# Shaping an antibody interface against a YbgA family protein

The target is a YbgA family protein from Clostridium thailandense.

Target sequence: MIDKAERKRIEEEWAKYKYCIMERSYKFYKEISKSLSHSNISYEQFIGQINQFMSIKTDKSQILNTIYHVWGYFKKIASEEEKKQVLILINKYKNNQCSEREIKTLLYQYALKYNVTYLINSYYFNK

Starting antibody Fv: VH: QVQLVQSGAELKKPGASVKLSCKASGYIFTDYSISWVKQATGQGLEWIGEIDPENGKTYYNEKFKGRATLTADKSTSTAYMELRSLRSEDSAVYFCARSTADDEFDIWGTGTTVTVSS VL: DIQMTQSPSSLSASVGDRVTITCKASDHIGPILAWYQQKPGQAPRLLISGVSSLETGVPSRFSGSGTGKDYTLTISSLQPEDFATYYCQQSFMSPLTFGGGTKVEIK

Co-folded model of the target and the binder:
Amino acid sequence: MIDKAERKRIEEEWAKYKYCIMERSYKFYKEISKSLSHSNISYEQFIGQINQFMSIKTDKSQILNTIYHVWGYFKKIASEEEKKQVLILINKYKNNQCSEREIKTLLYQYALKYNVTYLINSYYFNK
Amino acid sequence: QVQLVQSGAELKKPGASVKLSCKASGYIFTDYSISWVKQATGQGLEWIGEIDPENGKTYYNEKFKGRATLTADKSTSTAYMELRSLRSEDSAVYFCARSTADDEFDIWGTGTTVTVSS
Amino acid sequence: DIQMTQSPSSLSASVGDRVTITCKASDHIGPILAWYQQKPGQAPRLLISGVSSLETGVPSRFSGSGTGKDYTLTISSLQPEDFATYYCQQSFMSPLTFGGGTKVEIK
């Protein structure tokens, strides 16, 4: 059994990694989320899992899946122009006409504009 | 067990208002948003809006904006929807539903029938 | 707003039949689509979240698939308790929108 402080540390660090893991494997994202609610893993074990899964290469379908989930933070507050802009970039990405980085840049700008601190603090937007 | 229990049937005249309640039990009320969904007789489902009970923040379908008001009372774990200036086309069953993080509805209320007749 | 066009609007089937219900979005909605079952006089029940994930207690004869604009709910071997109306729902864009429903009736 881990104590309350260690569990809080794990949960805070998971929040920062979750979209990094999701764009590599939605399956592993779901498995880690379930494991944290049902098991007593240590911080060391948790970070070991994260490091293992961070070595998995992203692919286009997992990247798109994650973009759709991150967009969810904005769908109810975004202007009609912002909704159109994200649709245009997603379609361009599907057609190899823009990069993942361009979409992440737009989403990060929205996170700053709307002060979505959960996303601002996420490792998902790191280089 | 997780439940959303809704208030009883309402009979109203056009122009009146109605306030429906949705009492949550079996989970931490402030951990999930509550959405409201309209189903007119023999018709499909229409999303009205949602409230985050933690902070009282609301989002509305434009179709209902200005007539629907969503509120929540943390102390009683109860969400409310008030619908004003009732018309005959507002006759429907109104459901509350618990929203997941992806805005899918994993727990539904029992439904409240509102009948608007002149 | 994203419109969800469900087909067929109704169908008649026998116990044991394979049933396929489709839902087409007016624009790309990605992987966040739910399927609901509703029996007469009851609230809807979430069957499938995230296009293909079965909710707890949902029988394995139900499956979902799809990408982009086109999504499918399949019941591999229809049972008596499956006669109901089925709805899809997108949650990519606000307002959240539902398909018009598919009523599955006894033949």
């Amino acid at each position: 059994m881990i104590d309350k402080a260690e569990r809080k540390r794990i949960e805070e660090e998971w929040a920062k990694y979750k979209y990094c893991i999701m764009e590599r494997s939605y399956k592993f994202y779901k498995e880690i989320s379930k494991s944290l609610s049902h098991s007593n893993i240590s911080y060391e074990q948790f970070i070991g899992q994260i490091n293992q899964f961070m070595s998995i290469k992203t692919d286009k379908s997992q990247i798109l899946n994650t973009i759709y989930h991150v967009w969810g933070y904005f769908k109810k507050i975004a202007s009609e122009e912002e909704k159109k802009q994200v649709l245009i970039l997603i379609n361009k990405y599907k057609n190899n006409q823009c990069s993942e980085r361009e979409i992440k840049t737009l989403l990060y700008q929205y996170a700053l504009k709307y002060n979505v601190t959960y996303l601002i603090n996420s490792y998902y937007f790191n280089k | 067990q997780v439940q959303l229990v809704q208030s009883g049937a309402e009979l109203k005249k056009p122009g009146a208002s109605v306030k429906l309640s949705c009492k949550a039990s079996g989970y931490i009320f402030t951990d999930y948003s509550i959405s409201w969904v309209k189903q007119a007789t023999g018709q499909g489902l229409e999303w009205i809006g949602e409230i985050d009970p933690e902070n009282g923040k609301t989002y509305y379908n434009e179709k209902f904006k200005g007539r629907a008001t969503l509120t929540a009372d943390k102390s009683t774990s109860t969400a409310y929807m008030e619908l004003r200036s009732l018309r005959s086309e507002d006759s429907a069953v109104y459901f509350c539903a618990r929203s997941t993080a992806d805005d899918e509805f994993d727990i539904w209320g029992t439904g409240t029938t509102v009948t608007v007749s002149s | 707003d994203i419109q969800m066009t469900q087909s067929p609007s109704s169908l008649s089937a026998s116990v044991g039949d394979r049933v396929t219900i489709t839902c087409k979005a007016s624009d790309h909605i990605g992987p966040i689509l739910a399927w609901y079952q509703q029996k007469p006089g009851q609230a809807p029940r979430l069957l499938i979240s995230g296009v293909s994930s079965l909710e707890t207690g949902v029988p394995s004869r139900f499956s979902g698939s799809g990408t982009g604009k086109d999504y499918t709910l399949t019941i591999s071997s229809l049972q008596p308790e499956d006669f109901a109306t089925y709805y899809c729902q997108q949650s990519f864009m606000s307002p959240l929108t539902f398909g018009g429903g598919t009523k599955v009736e006894i033949k």

All structures and effects on binding described here are computed predictions, not laboratory measurements.

## CDR-H3 and the light-chain loops

The first step swaps H:aspartate 102 to tyrosine (H: and L: mark the antibody's heavy and light chains, target residues have no prefix, and each chain is numbered sequentially). In CDR-H3, this aspartate only grazes His69 and Lys75. Swapped into the starting design, tyrosine is predicted to impair binding severely. The variant has no reliable pose, so its contacts cannot explain the loss. The starting design remains the template, meaning the best design so far, on which each step is made.

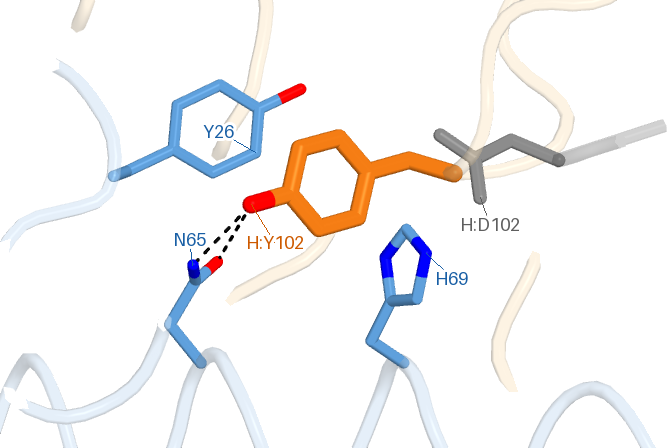
H:aspartate 102 to tyrosine, with the old side chain in gray, the new one in orange, and target residues Tyr26, Asn65 and His69 in blue. These views use one predicted model apiece and draw its polar contacts as dashes; the text follows the consensus of the predictions, so the two can differ.

Next comes L:proline 31 to valine in CDR-L1, where proline rests against the helix bearing Asn65 and Tyr68. Predicted binding deteriorates, and the swap is dropped. Valine touches the same residues, so the difference may lie in the backbone, which proline's ring restrains.

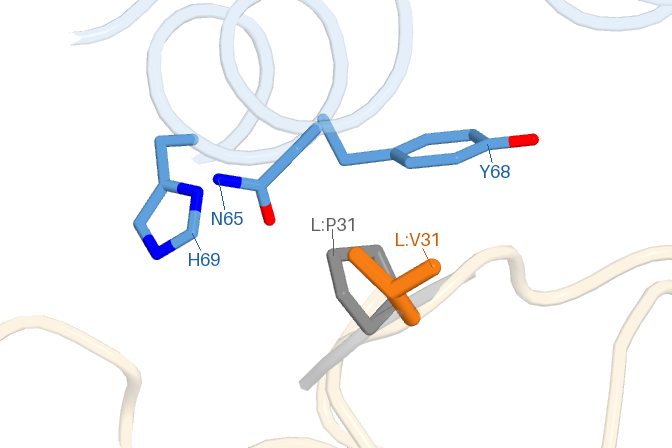
L:proline 31 to valine, beside Asn65, Tyr68 and His69.

In CDR-L3, L:serine 94 to leucine replaces a residue that lies against Lys76 and makes a backbone hydrogen bond to Lys83. This swap is predicted to be highly detrimental, and serine stays. No dependable pose emerges, but a larger, greasy side chain plausibly fits badly between these lysines.

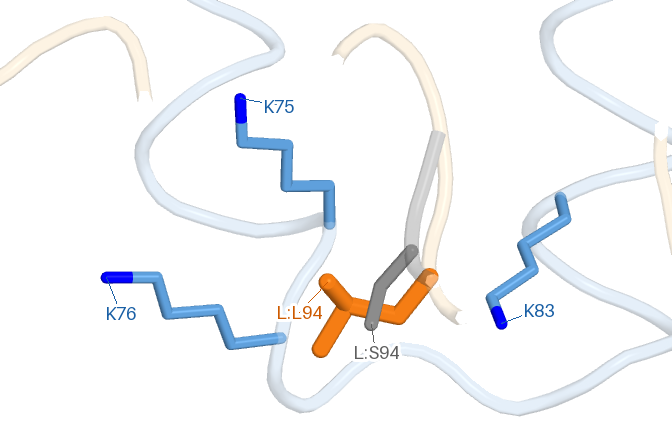
L:serine 94 to leucine, with Lys75, Lys76 and Lys83.

H:aspartate 102 to proline revisits the residue that brushes His69 and Lys75. In the template, this change sharply impairs modelled binding and is discarded. The antibody again cannot be placed with confidence. Since tyrosine and proline both fare badly, aspartate may contribute through its charge or by shaping CDR-H3.

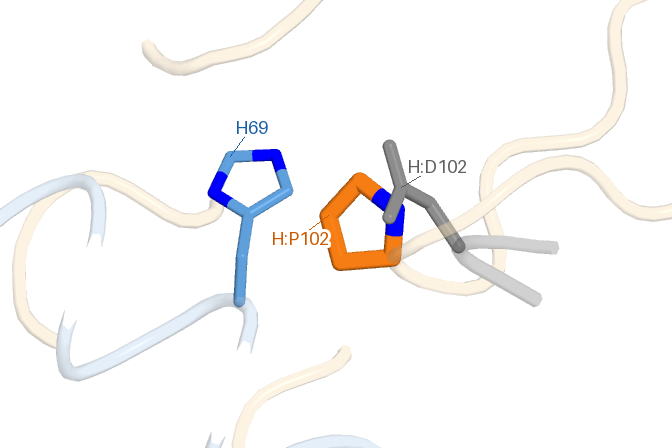
H:aspartate 102 to proline, near His69.

## The lysine loop and its neighboring helix

H:aspartate can reach less far than glutamate, and H:glutamate 50 to aspartate thus shortens a CDR-H2 side chain that leans on Lys76 and forms a salt bridge with it. Predicted binding improves, and this variant becomes the template. The salt bridge survives without the packing, while H:Asp103 stops packing against Lys75 and L:Phe92 against Ile90. The shorter, less flexible acid may hold the lysine in a more favorable geometry, though the contacts alone do not explain the gain.

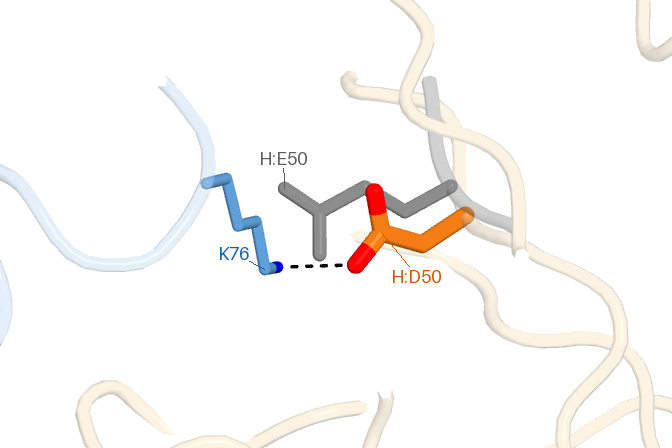
H:glutamate 50 to aspartate, with Lys76.

L:isoleucine 29 to valine trims a CDR-L1 residue that only skims Tyr68. The swap is predicted to be detrimental, so isoleucine stays. Valine's contact is just as faint, and H:Asp103 regains its packing against Lys75. The missing methyl group may have helped support the loop from within.

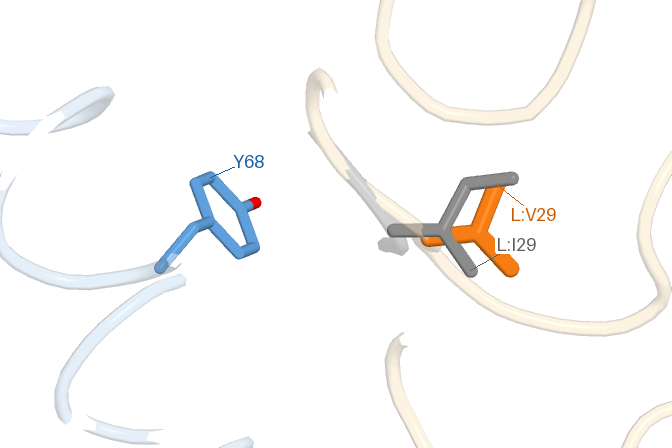
L:isoleucine 29 to valine, near Tyr68.

H:aspartate 103 to glutamate lengthens the CDR-H3 acid that forms salt bridges with Lys75 and Lys76, neighbors in a target loop. Swapped into the template, it greatly impairs computed binding and is rejected. Glutamate keeps those bridges and adds packing against Lys75, so the contacts give no explanation. Perhaps the longer chain must adopt a strained shape to reach the same partners.

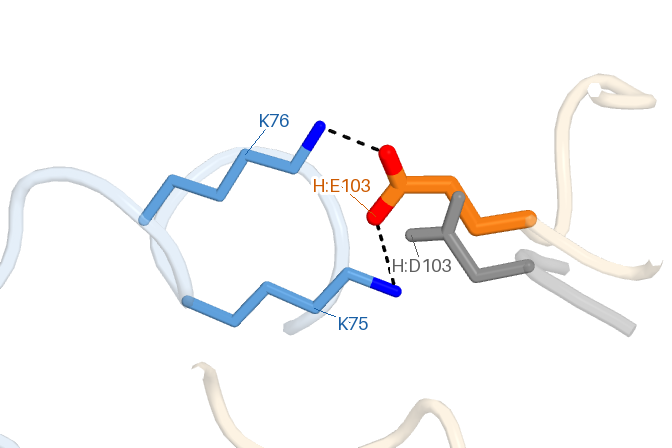
H:aspartate 103 to glutamate, with Lys75 and Lys76.

The next step pairs H:aspartate 50 to asparagine with H:tyrosine 59 to valine, both in CDR-H2. The aspartate pairs with the charge of Lys76, and the tyrosine covers Lys76 and Ile77. Predicted binding deteriorates steeply, and neither swap is kept. There is no trustworthy pose to inspect. Losing either the charge or the broad aromatic face could loosen the hold on Lys76, and this step cannot separate them.

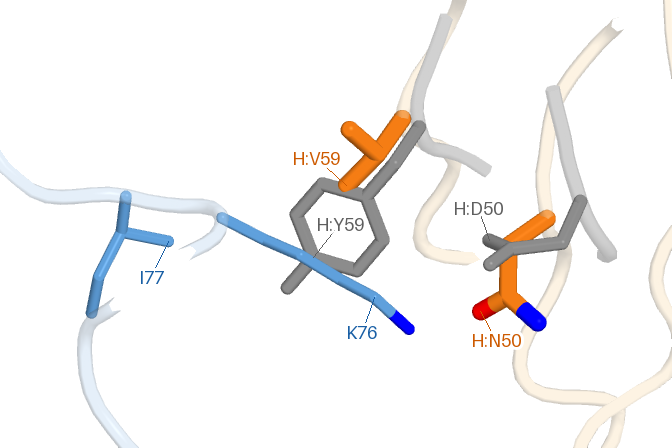
H:aspartate 50 to asparagine and H:tyrosine 59 to valine, with Lys76 and Ile77.

## CDR-L3 and the loops around it

L:serine 91 to arginine alters a CDR-L3 residue that makes a backbone hydrogen bond to Lys75. Applied to the template, it is predicted to be detrimental and is set aside. The bond persists, as backbone bonds often do when a side chain changes. The likely cost is a bulky positive group close to the target's lysines.

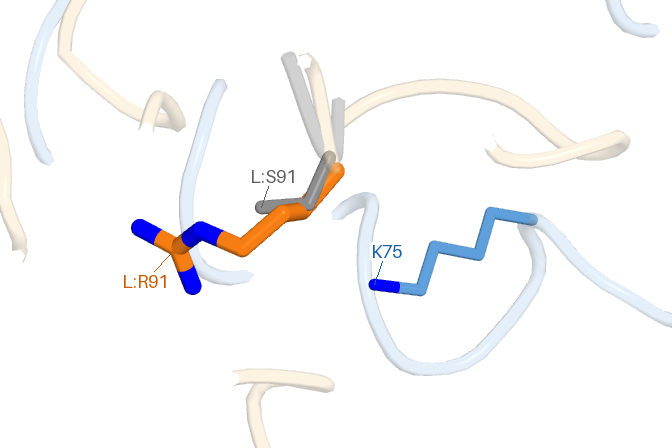
L:serine 91 to arginine, beside Lys75.

L:proline 31 to tyrosine puts an aromatic ring where proline meets Asn65 and Tyr68. The change impairs modelled binding, leaving the template as it is. Tyrosine keeps those partners and reaches Leu64, while H:Asp103 again packs against Lys75 and L:Phe92 against Ile90. As with valine, contact with the helix seems unable to make up for the loss of proline's backbone restraint.

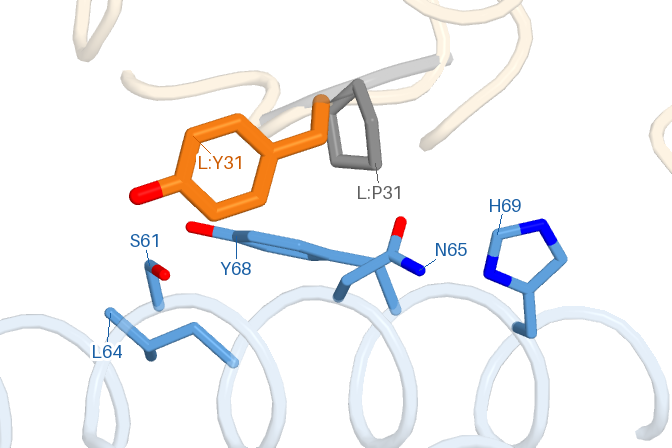
L:proline 31 to tyrosine, with Ser61, Leu64, Asn65, Tyr68 and His69.

L:serine 94 to tyrosine returns to the small residue that contacts Lys76 and Lys83. Expected binding deteriorates badly, and serine is retained. Tyrosine lies against Lys75 and Lys76, but the backbone bond to Lys83 disappears. H:Tyr59 also loses Ile77, H:Asp103 its salt bridge with Lys76, and L:Met93 its contact with Trp71. Taken with the leucine result, this suggests that bulk here pries the surrounding interface apart.

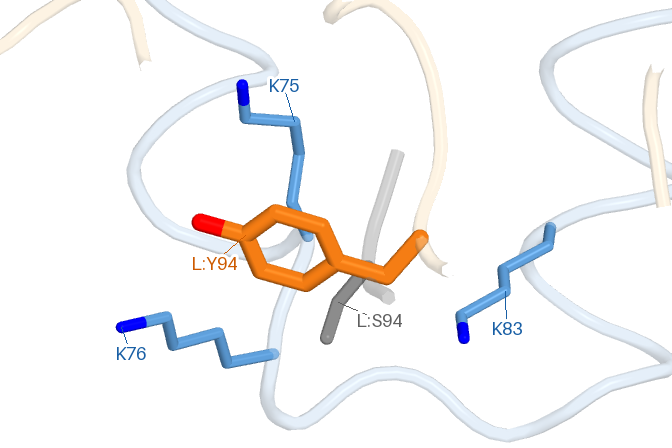
L:serine 94 to tyrosine, with Lys75, Lys76 and Lys83.

H:aspartate 103 to tyrosine comes together with L:serine 91 to glutamate. The aspartate bridges Lys75 and Lys76, and the serine has its backbone bond to Lys75. The pair is predicted to be strongly detrimental and is dropped. No reliable pose results. An acid added on the light chain apparently cannot stand in for the one removed from CDR-H3, although either swap could do the damage.

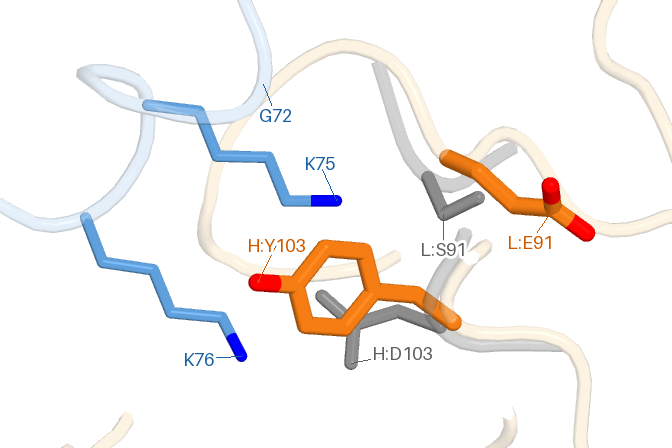
H:aspartate 103 to tyrosine and L:serine 91 to glutamate, laid onto the earlier design's pose, with Gly72, Lys75 and Lys76.

L:serine 91 to aspartate and L:serine 94 to aspartate put acids at the positions with backbone bonds to Lys75 and Lys83, respectively. Swapped into the template, they severely impair predicted binding, and both serines stay. The pose is uncertain, and neither swap can be blamed alone. Nearby lysines do not guarantee that an acid will help: these carboxylates might repel the existing acids, or shed water without gaining a well-placed partner.

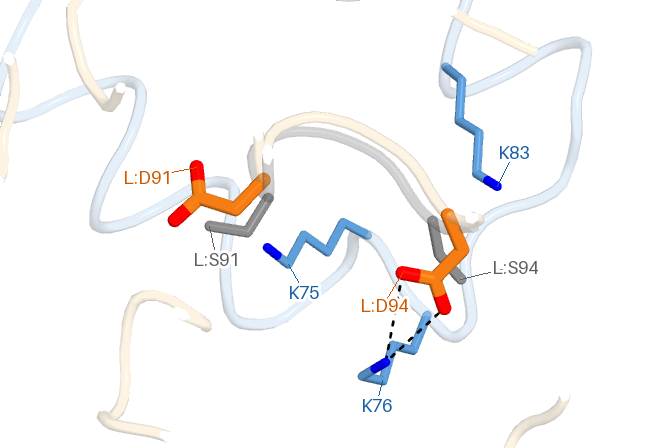
L:serine 91 to aspartate and L:serine 94 to aspartate, with Lys75, Lys76 and Lys83.

## CDR-L1 and the helical surface

This step combines H:alanine 101 to aspartate with L:isoleucine 32 to methionine. The CDR-H3 alanine has no lasting contact with the target, while the CDR-L1 isoleucine sits against Tyr68 and His69. Predicted binding improves, and both swaps enter the template. H:Asp101 likewise makes no steady contact, L:Met32 keeps the same partners, and packing returns between H:Asp103 and Lys75 and between L:Phe92 and Ile90. Flexible methionine may settle better on the helix, or the added charge may attract the lysines from a distance, but the credit cannot be assigned.

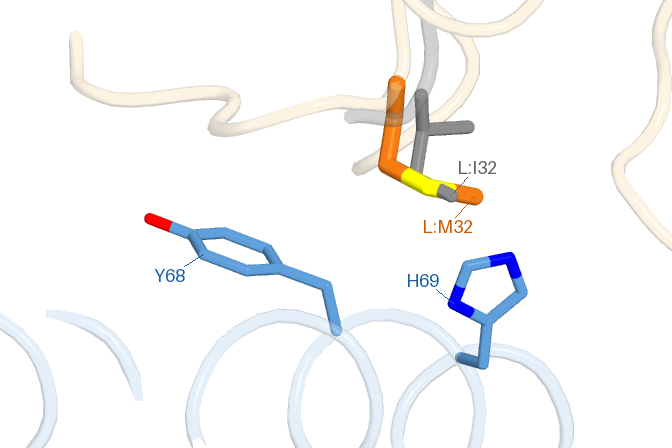
L:isoleucine 32 to methionine, with Tyr68 and His69.

L:aspartate 27 to asparagine removes the charge from a CDR-L1 residue resting on Leu87. Applied to the template, it is predicted to be beneficial and is carried forward. Asparagine still touches Leu87, while neighboring L:His28 gains packing and a hydrogen bond with Tyr68, plus a hydrogen bond to the backbone of Leu87. A neutral amide is probably easier to hold against a hydrophobic leucine, letting the histidine settle in.

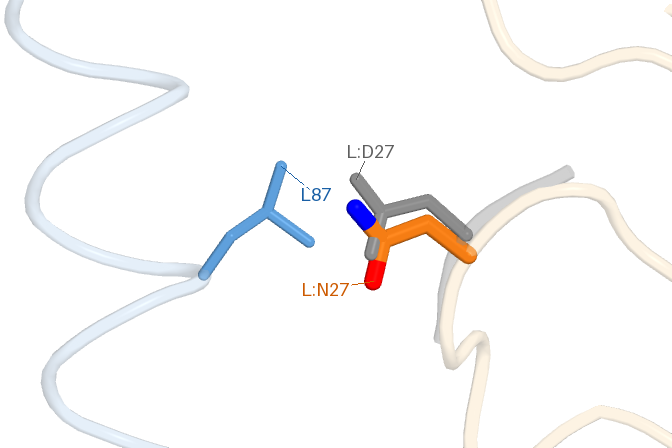
L:aspartate 27 to asparagine, beside Leu87.

L:glycine 30 to serine adds a side chain where CDR-L1 just grazes Tyr68. The change greatly impairs computed binding, so glycine remains. Serine's contact is equally slight, but L:His28 loses its hold on Tyr68 and its bond to the Leu87 backbone. Glycine likely allows a turn or close approach that positions the histidine.

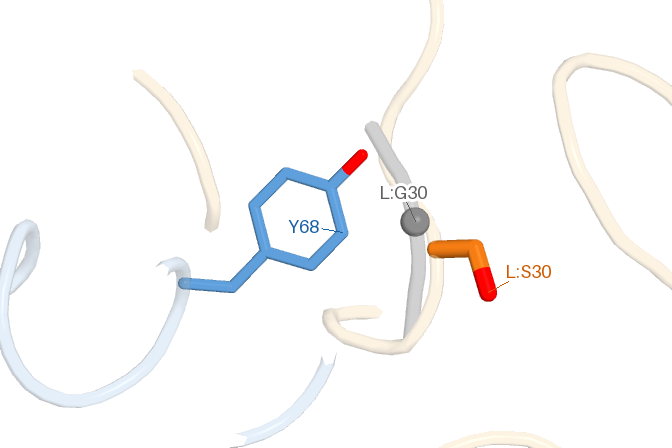
L:glycine 30 to serine, near Tyr68.

H:aspartate 103 to glutamate is now paired with L:proline 31 to alanine. The aspartate engages Lys75 and Lys76, and the proline lies on Asn65 and Tyr68. Predicted binding deteriorates sharply, and the pair is rejected. No pose is dependable enough to read. Glutamate alone is very costly in an earlier template and could account for this, leaving alanine's share unknown.

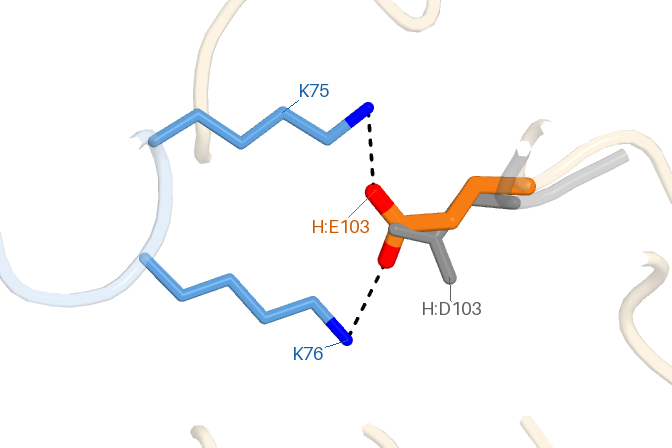
H:aspartate 103 to glutamate, with Lys75 and Lys76.

## The whole interface

The best design carries H:glutamate 50 to aspartate, H:alanine 101 to aspartate, L:aspartate 27 to asparagine and L:isoleucine 32 to methionine. It is predicted to bind far better than the starting antibody, and its interface is modelled with confidence.

Its sequence: VH: QVQLVQSGAELKKPGASVKLSCKASGYIFTDYSISWVKQATGQGLEWIGDIDPENGKTYYNEKFKGRATLTADKSTSTAYMELRSLRSEDSAVYFCARSTDDDEFDIWGTGTTVTVSS VL: DIQMTQSPSSLSASVGDRVTITCKASNHIGPMLAWYQQKPGQAPRLLISGVSSLETGVPSRFSGSGTGKDYTLTISSLQPEDFATYYCQQSFMSPLTFGGGTKVEIK

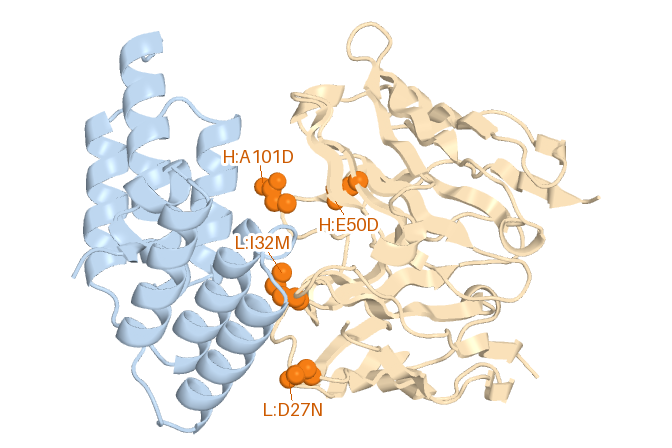
The final complex, with the target in pale blue, the binder in pale orange, and side chains that differ from the start as orange spheres.

At the target's lysine loop, the predictions favor short, precisely placed acids: H:Asp50 for Lys76, and H:Asp103 for Lys75 and Lys76. Aspartate outperforms glutamate at both positions. H:Tyr59 supplies an aromatic face for Lys76 and Ile77, though it is never changed alone. Small, neutral serines are preferred at L:Ser91 and L:Ser94, which make backbone bonds to Lys75 and Lys83.

On the helices, L:Phe92 and L:Met93, neither of them varied, cover the hydrophobic patch around Trp71 and Leu87. The predictions favor neutral L:Asn27 against Leu87 and a CDR-L1 that keeps L:Ile29, L:Gly30 and L:Pro31, with L:His28 reaching Tyr68 and Leu87. L:Met32 and H:Asp101 are favored as a pair.

The predictions argue against bulk in place of L:Ser94, a positive charge in place of L:Ser91, and acids at both serines together. They also warn against treating lightly contacting residues such as H:Asp102 and L:Gly30 as free to change, or assuming that extra contact means a better design.